# Fitting an antibody to a helix and its flanking loops

A lone tryptophan sits on a strand of the DUF2922 family protein from Enterococcus pallens, at the edge of a hydrophobic patch that runs across a helix and into the next loop. An antibody Fv is modelled against this site. Every structure and binding effect described here is computed, and none has been measured.

Target sequence: MNRVVKLVSLFRNGAGKSQTWSLNNPDTTKTPSQIKGLLEEMSKLNLFQKDGIRLFDTVVSAKYVETIETPIFEEVPVTR

Starting antibody: VH: QVQLVQSGAEVKKPGASVKVSCKGSGYTFTDYPMHWVRQAPGQRLEWIGEINPENDLTKYNQKFKGRVTLTVDISASTAYMELSSLRSEDTAVYYCARSTYLGAFYIWGQGTLVTVSS VL: DVVMTQSPLSLPVTPGEPASISCRSSQSFSNPMALATLNWYLQKPGQSPQLLIYGLSNRASGVPDRFSGSGSGTDFTLKISRVEAEDVGVYYCMQSFGRSPTFGQGTKVEIK

Predicted structure:
Amino acid sequence: MNRVVKLVSLFRNGAGKSQTWSLNNPDTTKTPSQIKGLLEEMSKLNLFQKDGIRLFDTVVSAKYVETIETPIFEEVPVTR
Amino acid sequence: QVQLVQSGAEVKKPGASVKVSCKGSGYTFTDYPMHWVRQAPGQRLEWIGEINPENDLTKYNQKFKGRVTLTVDISASTAYMELSSLRSEDTAVYYCARSTYLGAFYIWGQGTLVTVSS
Amino acid sequence: DVVMTQSPLSLPVTPGEPASISCRSSQSFSNPMALATLNWYLQKPGQSPQLLIYGLSNRASGVPDRFSGSGSGTDFTLKISRVEAEDVGVYYCMQSFGRSPTFGQGTKVEIK
Repeated sequence: MNRVVKLVSLFRNGAGKSQTWSLNNPDTTKTPSQIKGLLEEMSKLNLFQKDGIRLFDTVVSAKYVETIETPIFEEVPVTR
Repeated sequence: QVQLVQSGAEVKKPGASVKVSCKGSGYTFTDYPMHWVRQAPGQRLEWIGEINPENDLTKYNQKFKGRVTLTVDISASTAYMELSSLRSEDTAVYYCARSTYLGAFYIWGQGTLVTVSS
Repeated sequence: DVVMTQSPLSLPVTPGEPASISCRSSQSFSNPMALATLNWYLQKPGQSPQLLIYGLSNRASGVPDRFSGSGSGTDFTLKISRVEAEDVGVYYCMQSFGRSPTFGQGTKVEIK
């Protein structure tokens, strides 16, 4: 059984369009206020723009997404 | 003005413990994490750990193998770092530092020299 | 842990000349948050470290515009366009994205 946790964040860009961003293996010991503060600080940096539009202008939401994969079978490839 | 003021220099023998204090002023103590960083003579800066004063959650550098304990006293706006089982290689200047949420250390204490000698 | 490797480790300079300090990470900083946690510090002789550059290229309050930071991937650079005598000290890059913040070895800048 393989478990992967992501922090998935939703922003609006500088043109008001939705922008999703994710982080693998986040630090899950952070409180909700720490996560919000971190994302707000990231949105204020003058670092992430495309064609004069900020990629991370407004923080909308964040969540953890956990994915669990349980193998059922895998076919053996033909040998050479 | 935001300040971090640390306790004075310490001289310890191998095997003893040391507890360094760091008093914050000029800000709401629970708003930002407190970090501890040390610098042995002629060596690079080395991160020891952090504590979130809001909930007492800690994170430690694995190098210290459970020898370090970080605590806060919110009513005194003071953070503490205790390092046990001292060795001569623990001789260093120990700093407290306040970080942003993204982890920039923008306010530093003046440093506390800890000397471990027999 | 992410290893930060600085070069040069010693940088003798003549006042008025440019200086450049390289920092290389053991892991690529392709994630935007990793770049946002790339910082530079100056430790002047006998002083505590002070924040110089945060978020890759943003100058801390009161830092002169002769200091600039840049980079991508594994390669990051701090530049001083014209070194002044007050710029002597040890410069450290730091990352705070990984499990533990880690510093480079430091680059000692001194007047030759």

Numbering is sequential along each chain. Antibody residues are marked heavy or light, and unmarked residues belong to the target. Each mutant is built on and compared with the reference, the best design so far.

## CDR-L1 and CDR-H3 along the helix

The first mutant combines light Met33→Ile and light Leu35→Pro. The methionine rests against target Trp21, Leu23, Leu38 and Met42, while the leucine grazes Leu47 and Phe48. Applied to the starting antibody, these mutations yield a predicted looser binder, so the reference stands. Light Pro35 meets Leu47, but light Ile33 misses Leu23 and light Pro32 loses Phe48. A shorter, branched side chain and a stiffer backbone may fit the patch less well.

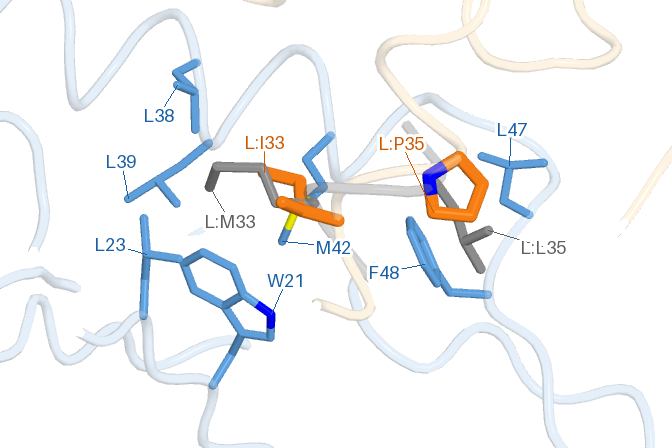
Light Met33→Ile and Leu35→Pro, with old side chains in gray, new ones in orange and target residues, including Trp21, Leu23 and Phe48, in blue. In every panel, a dashed line is a polar contact in that particular model; the text counts only contacts that most of the models share.

Next come heavy Leu102→Ile and light Asn31→Leu. Heavy Leu102 lies against Leu38, Glu41 and Met42, with its backbone hydrogen-bonded to Glu41. Light Asn31 skims Trp21, Ser22 and Leu23. In predicted binding, this mutant is impaired. It cannot be placed reliably on the target, so contacts do not reveal which mutation is responsible.

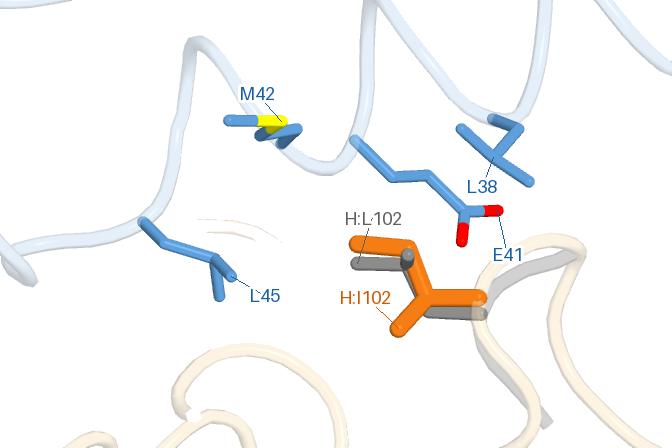
Heavy Leu102→Ile beside target Leu38, Glu41, Met42 and Leu45.

Heavy Leu102→Arg changes the same helix contact, now alongside light Leu56→Phe, whose original leucine touches Leu47. Scoring suggests far poorer binding, and no dependable pose emerges. Arginine might seem a natural partner for Glu41, but its charge would probably lie among hydrophobic side chains. The larger light-chain residue may also contribute.

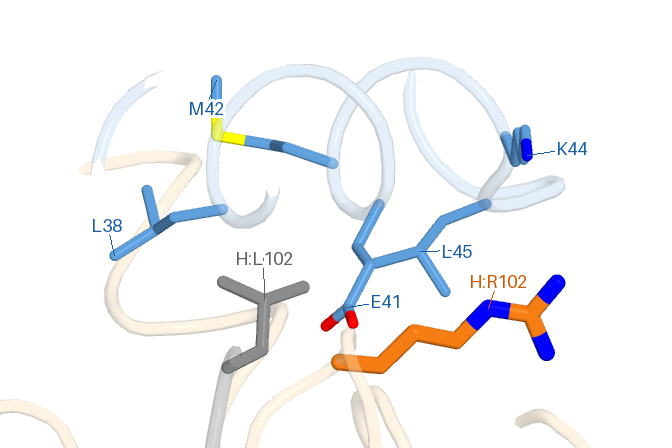
Heavy Leu102→Arg laid onto the reference pose, near target Leu38, Glu41 and Lys44.

Heavy Tyr101→Phe and heavy Leu102→Tyr alter neighbouring helix contacts together. Heavy Tyr101 covers Gln34, Gly37, Leu38 and Glu41, and its backbone also bonds to Glu41. The predicted outcome is a large loss of affinity. With the pose uncertain, crowding by the new ring at heavy 102 is a plausible cause, though the lost hydroxyl next door cannot be excluded.

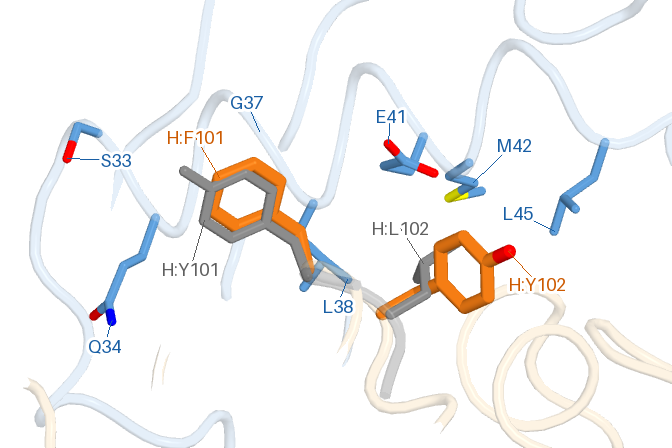
Heavy Tyr101→Phe and Leu102→Tyr with target Gln34, Leu38, Glu41 and Met42.

Heavy Glu54→Asp shortens a side chain that hydrogen-bonds to Ser33, while heavy Tyr101→Ile replaces the ring over Gly37. Together they yield a much looser binder in the prediction, without a trustworthy pose. Glycine leaves a flat spot on a helix, which a ring may cover better than a branched side chain does.

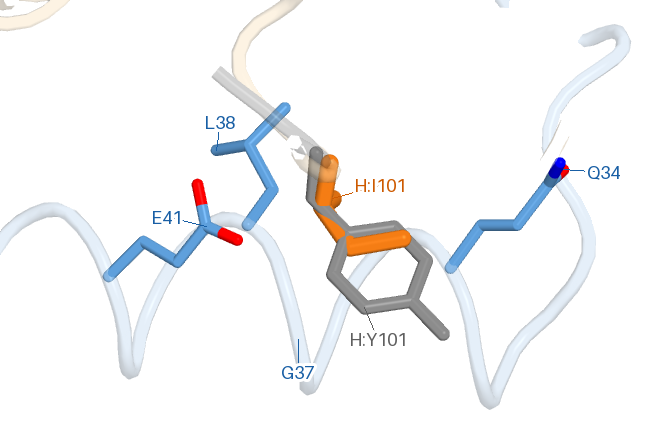
Heavy Tyr101→Ile facing target Gln34, Gly37, Leu38 and Glu41.

Heavy Tyr101→His puts a smaller ring at that spot, and light Met33→Tyr replaces the methionine in the patch beside Trp21. Predicted binding is improved, and this mutant becomes the reference. Heavy His101 keeps Gly37, Leu38 and Glu41, including the backbone bond, while light Tyr33 contacts Leu23, Leu38 and Met42. Neither gains a partner, so the contacts leave the improvement unexplained.

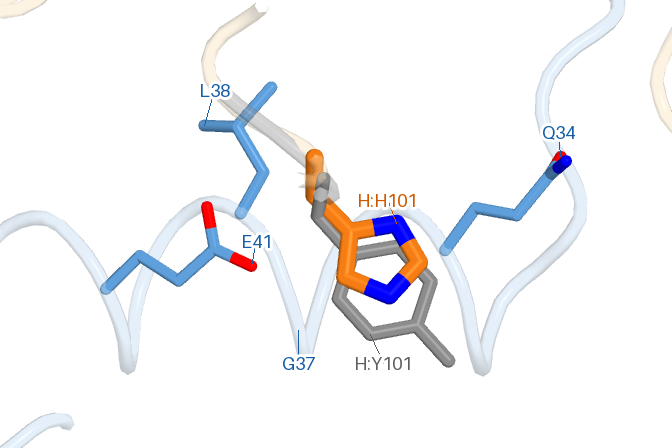
Heavy Tyr101→His facing target Gln34, Gly37, Leu38 and Glu41.

Heavy Leu102→His replaces the leucine on Leu38, Glu41 and Met42, and light Pro32→Met replaces a proline now touching Trp21 and Phe56. Scoring suggests poorer binding. The histidine adds a hydrogen bond to Glu41, the methionine adds Met42 and Phe48, and heavy Glu54 bonds to Thr31. However, heavy 102 gives up Leu38 and Met42, and light Phe97 leaves Leu23. The lost hydrophobic packing may outweigh the additions.

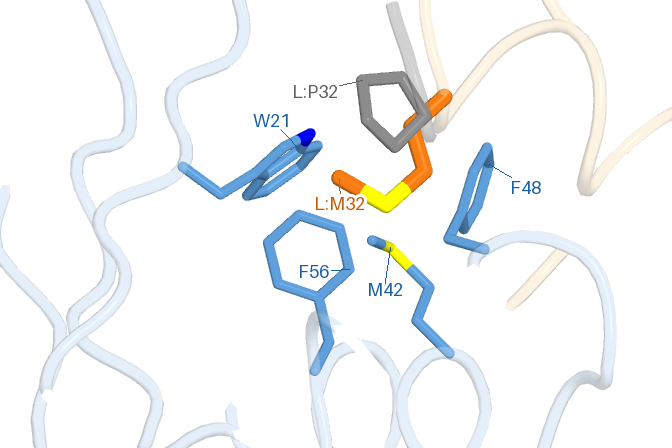
Light Pro32→Met among target Trp21, Met42, Phe48 and Phe56.

## The light chain and the loop after the helix

Light Ala36→Phe and light Gly55→Ile enlarge two small residues. The alanine only brushes Met42 and Leu45, and the glycine Leu45 and Leu47. The predicted outcome is a large loss of affinity, with no reliable pose. Faint contact need not mean spare room: these residues may be small enough to let their neighbours reach the target.

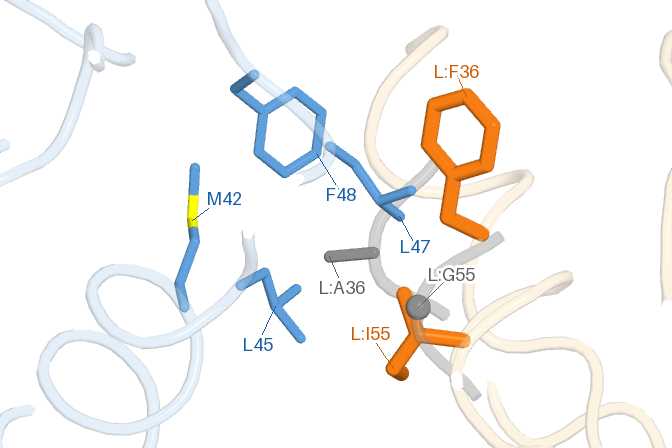
Light Ala36→Phe and Gly55→Ile near target Met42, Leu45, Leu47 and Phe48.

Light Gly55→Tyr comes with light Ser57→Gly, which removes a side chain at the fringe of Leu47. Applied to the reference, they yield a far looser modelled binder. Its placement is unresolved, but a glycine two positions along apparently cannot make up for the space or backbone freedom lost at light 55.

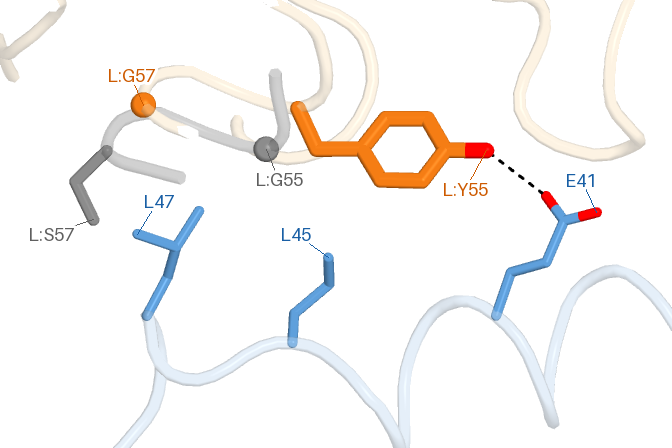
Light Gly55→Tyr and Ser57→Gly near target Glu41, Leu45 and Leu47.

Light Gly55→Phe is paired with light Asn58→Trp, at an asparagine that just reaches Leu45 and Asn46. Computed binding is severely impaired, again without a settled pose. Although this target loop is rich in hydrophobic residues, the added rings may simply hold the antibody away from it.

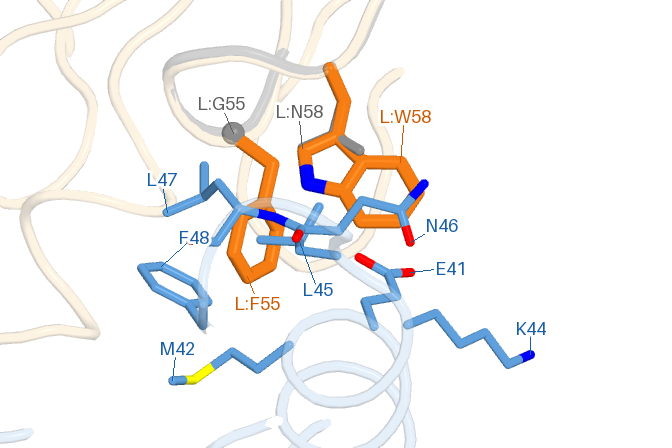
Light Gly55→Phe and Asn58→Trp laid onto the reference pose, near target Leu45, Asn46 and Leu47.

Light Leu35→Ser replaces a leucine now resting on Phe48, and light Ala36→Tyr enlarges the alanine near Met42 and Leu45. Scoring points to poorer binding. The tyrosine and heavy Leu102 both reach Leu45, and heavy Glu54 gains Thr31. Yet the serine only grazes Leu47, light Pro32 loses Trp21 and Phe56, and heavy Leu102 loses Met42. The new contacts seem to come at the expense of CDR-L1's fit.

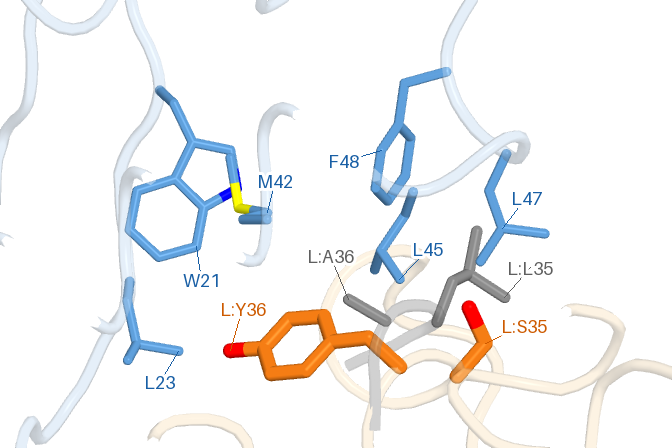
Light Leu35→Ser and Ala36→Tyr with target Trp21, Met42, Leu45 and Phe48.

## Both chains at the end of the helix

Heavy Leu102→Arg and light Ala36→Tyr now appear together, replacing residues that both border Met42. The prediction is a large loss of affinity, and no pose is secure. Each mutation has already featured in a weaker-scoring mutant, consistent with misplaced charge and excess bulk, although neither is tested alone.

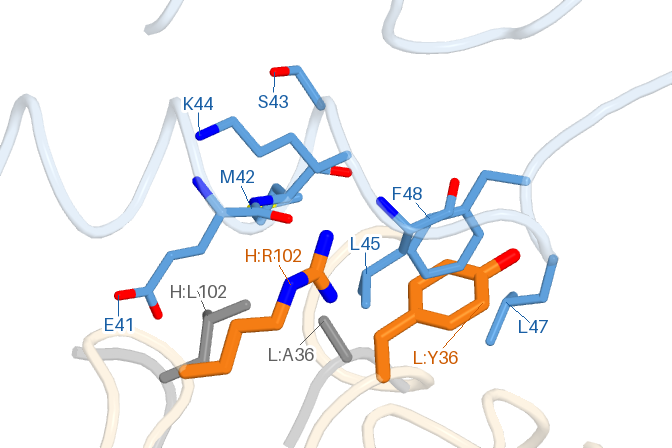
Heavy Leu102→Arg and light Ala36→Tyr laid onto the reference pose, near target Glu41, Met42 and Leu45.

Heavy Leu102→Phe and light Gly55→Trp put rings in place of the leucine on the helix and the glycine beside Leu45 and Leu47. They are expected to yield a far looser binder, whose contacts cannot be assigned. Both new side chains are hydrophobic, which suggests that shape matters here as well as polarity.

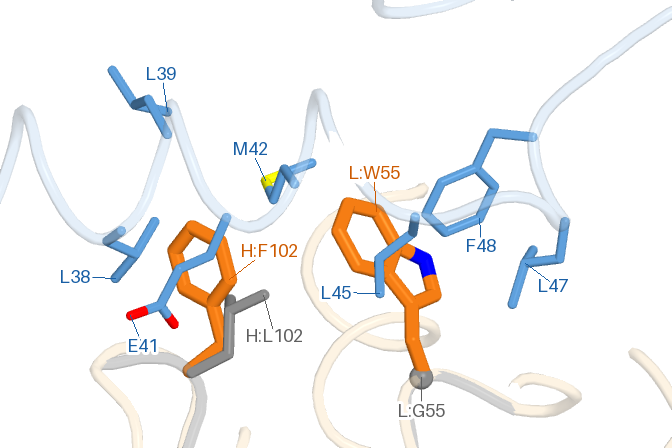
Heavy Leu102→Phe and light Gly55→Trp with target Leu38, Met42, Leu45 and Leu47.

## The heavy chain and the loop before the helix

Heavy Pro33→Phe and heavy Tyr106→Leu change residues with no consistent target contact. In predicted binding the mutant is improved, and both mutations join the reference. Heavy Phe33 lies against Thr29 and Lys30, while heavy Leu106 stays out of contact. New hydrogen bonds link the heavy Asp31 backbone to Gln34 and heavy Asn52 to the Thr29 backbone, although heavy Glu50 approaches the like-charged Asp27. The ring probably exploits the nonpolar parts of threonine and lysine, but an indirect effect of heavy Leu106 remains possible.

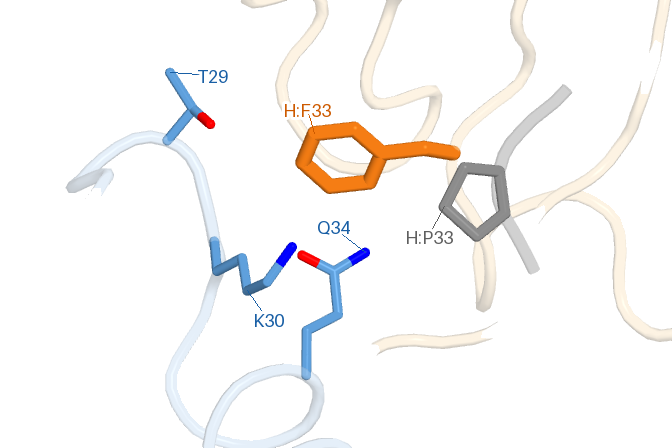
Heavy Pro33→Phe beside target Thr29, Lys30 and Gln34.

## The strand and the edges of the site

Light Asn31→Asp changes a residue skimming Ser22 and Leu23. Light Tyr33→Met restores the original side chain, replacing a tyrosine that now bonds to Ser9 and touches Leu23, Leu38, Leu39 and Met42. Scoring suggests better binding, making this the reference. Light Asp31 hydrogen-bonds to Trp21, light Met33 contacts Trp21, Leu23 and Leu38, and heavy Leu102 gains Leu45. Engaging the tryptophan through both its ring NH and its nonpolar surface may explain the gain.

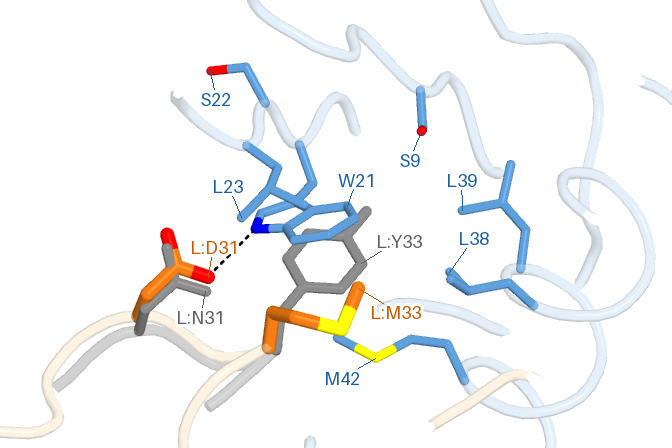
Light Asn31→Asp and Tyr33→Met with target Ser9, Trp21, Leu23 and Leu38.

Heavy Lys59→Tyr replaces the salt-bridge partner of Asp27, and light Gly55→Met adds a flexible side chain beside Leu45 and Leu47. The predicted outcome is a large loss of affinity. The methionine reaches Glu41 and Leu45, and the heavy His101 backbone bonds to Lys30, but the tyrosine finds no stable partner. Heavy Glu54 also loses Gln34, heavy Leu102 loses Leu45, and light Pro32 loses Trp21. The missing salt bridge, a shift forced by the methionine, or both could be responsible.

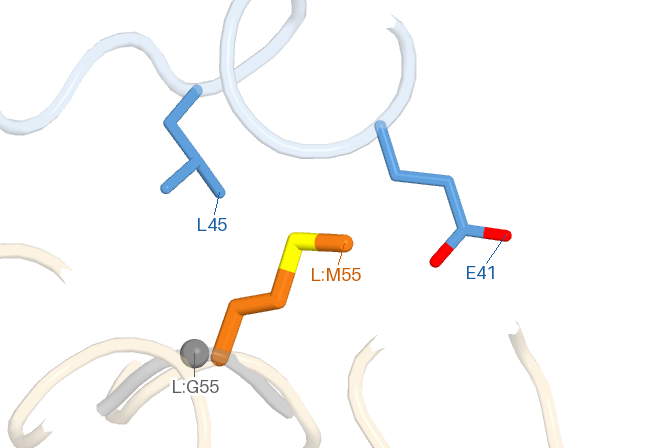
Light Gly55→Met beside target Glu41 and Leu45.

## The interface as a whole

The best design carries heavy Pro33→Phe, Tyr101→His and Tyr106→Leu, plus light Asn31→Asp. It is predicted to bind far better than the starting antibody, with moderate confidence in the modelled interface.

Final antibody: VH: QVQLVQSGAEVKKPGASVKVSCKGSGYTFTDYFMHWVRQAPGQRLEWIGEINPENDLTKYNQKFKGRVTLTVDISASTAYMELSSLRSEDTAVYYCARSTHLGAFLIWGQGTLVTVSS VL: DVVMTQSPLSLPVTPGEPASISCRSSQSFSDPMALATLNWYLQKPGQSPQLLIYGLSNRASGVPDRFSGSGSGTDFTLKISRVEAEDVGVYYCMQSFGRSPTFGQGTKVEIK

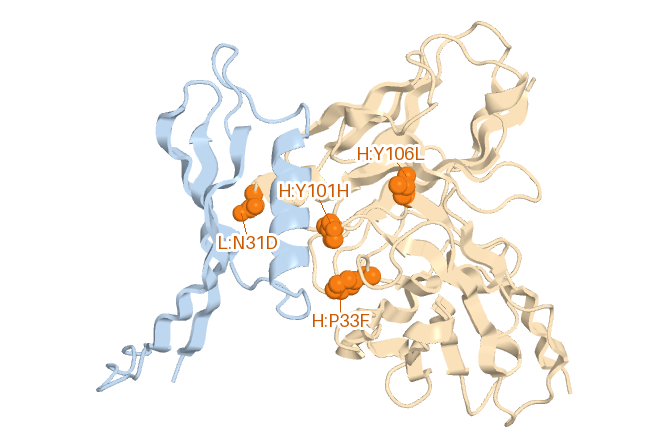
The final complex, with the target in pale blue, the antibody in pale orange and side chains that differ from the start as orange spheres.

On the helix, the predictions favor histidine at heavy 101 and leucine at heavy 102, with both backbones bonded to Glu41. Around Trp21, they favor a hydrogen-bond acceptor, aspartate, at light 31, followed by nonpolar proline and methionine. Light Tyr54, Leu56 and Phe97 cover Leu45, Leu47 and Leu23, respectively. At the loop before the helix, the preferred design has an aromatic ring at heavy 33, hydrogen bonds from CDR-H2, and a positive charge at heavy 59 opposite Asp27.

The predictions disfavor every mutant that replaces heavy Leu102 or light Leu35, or that enlarges light Ala36 or light Gly55. Because the mutations come in pairs, these preferences are inferences about individual positions. Taken together, they favor preserving the close hydrophobic fit at the centre and adding packing and hydrogen bonds around its rim.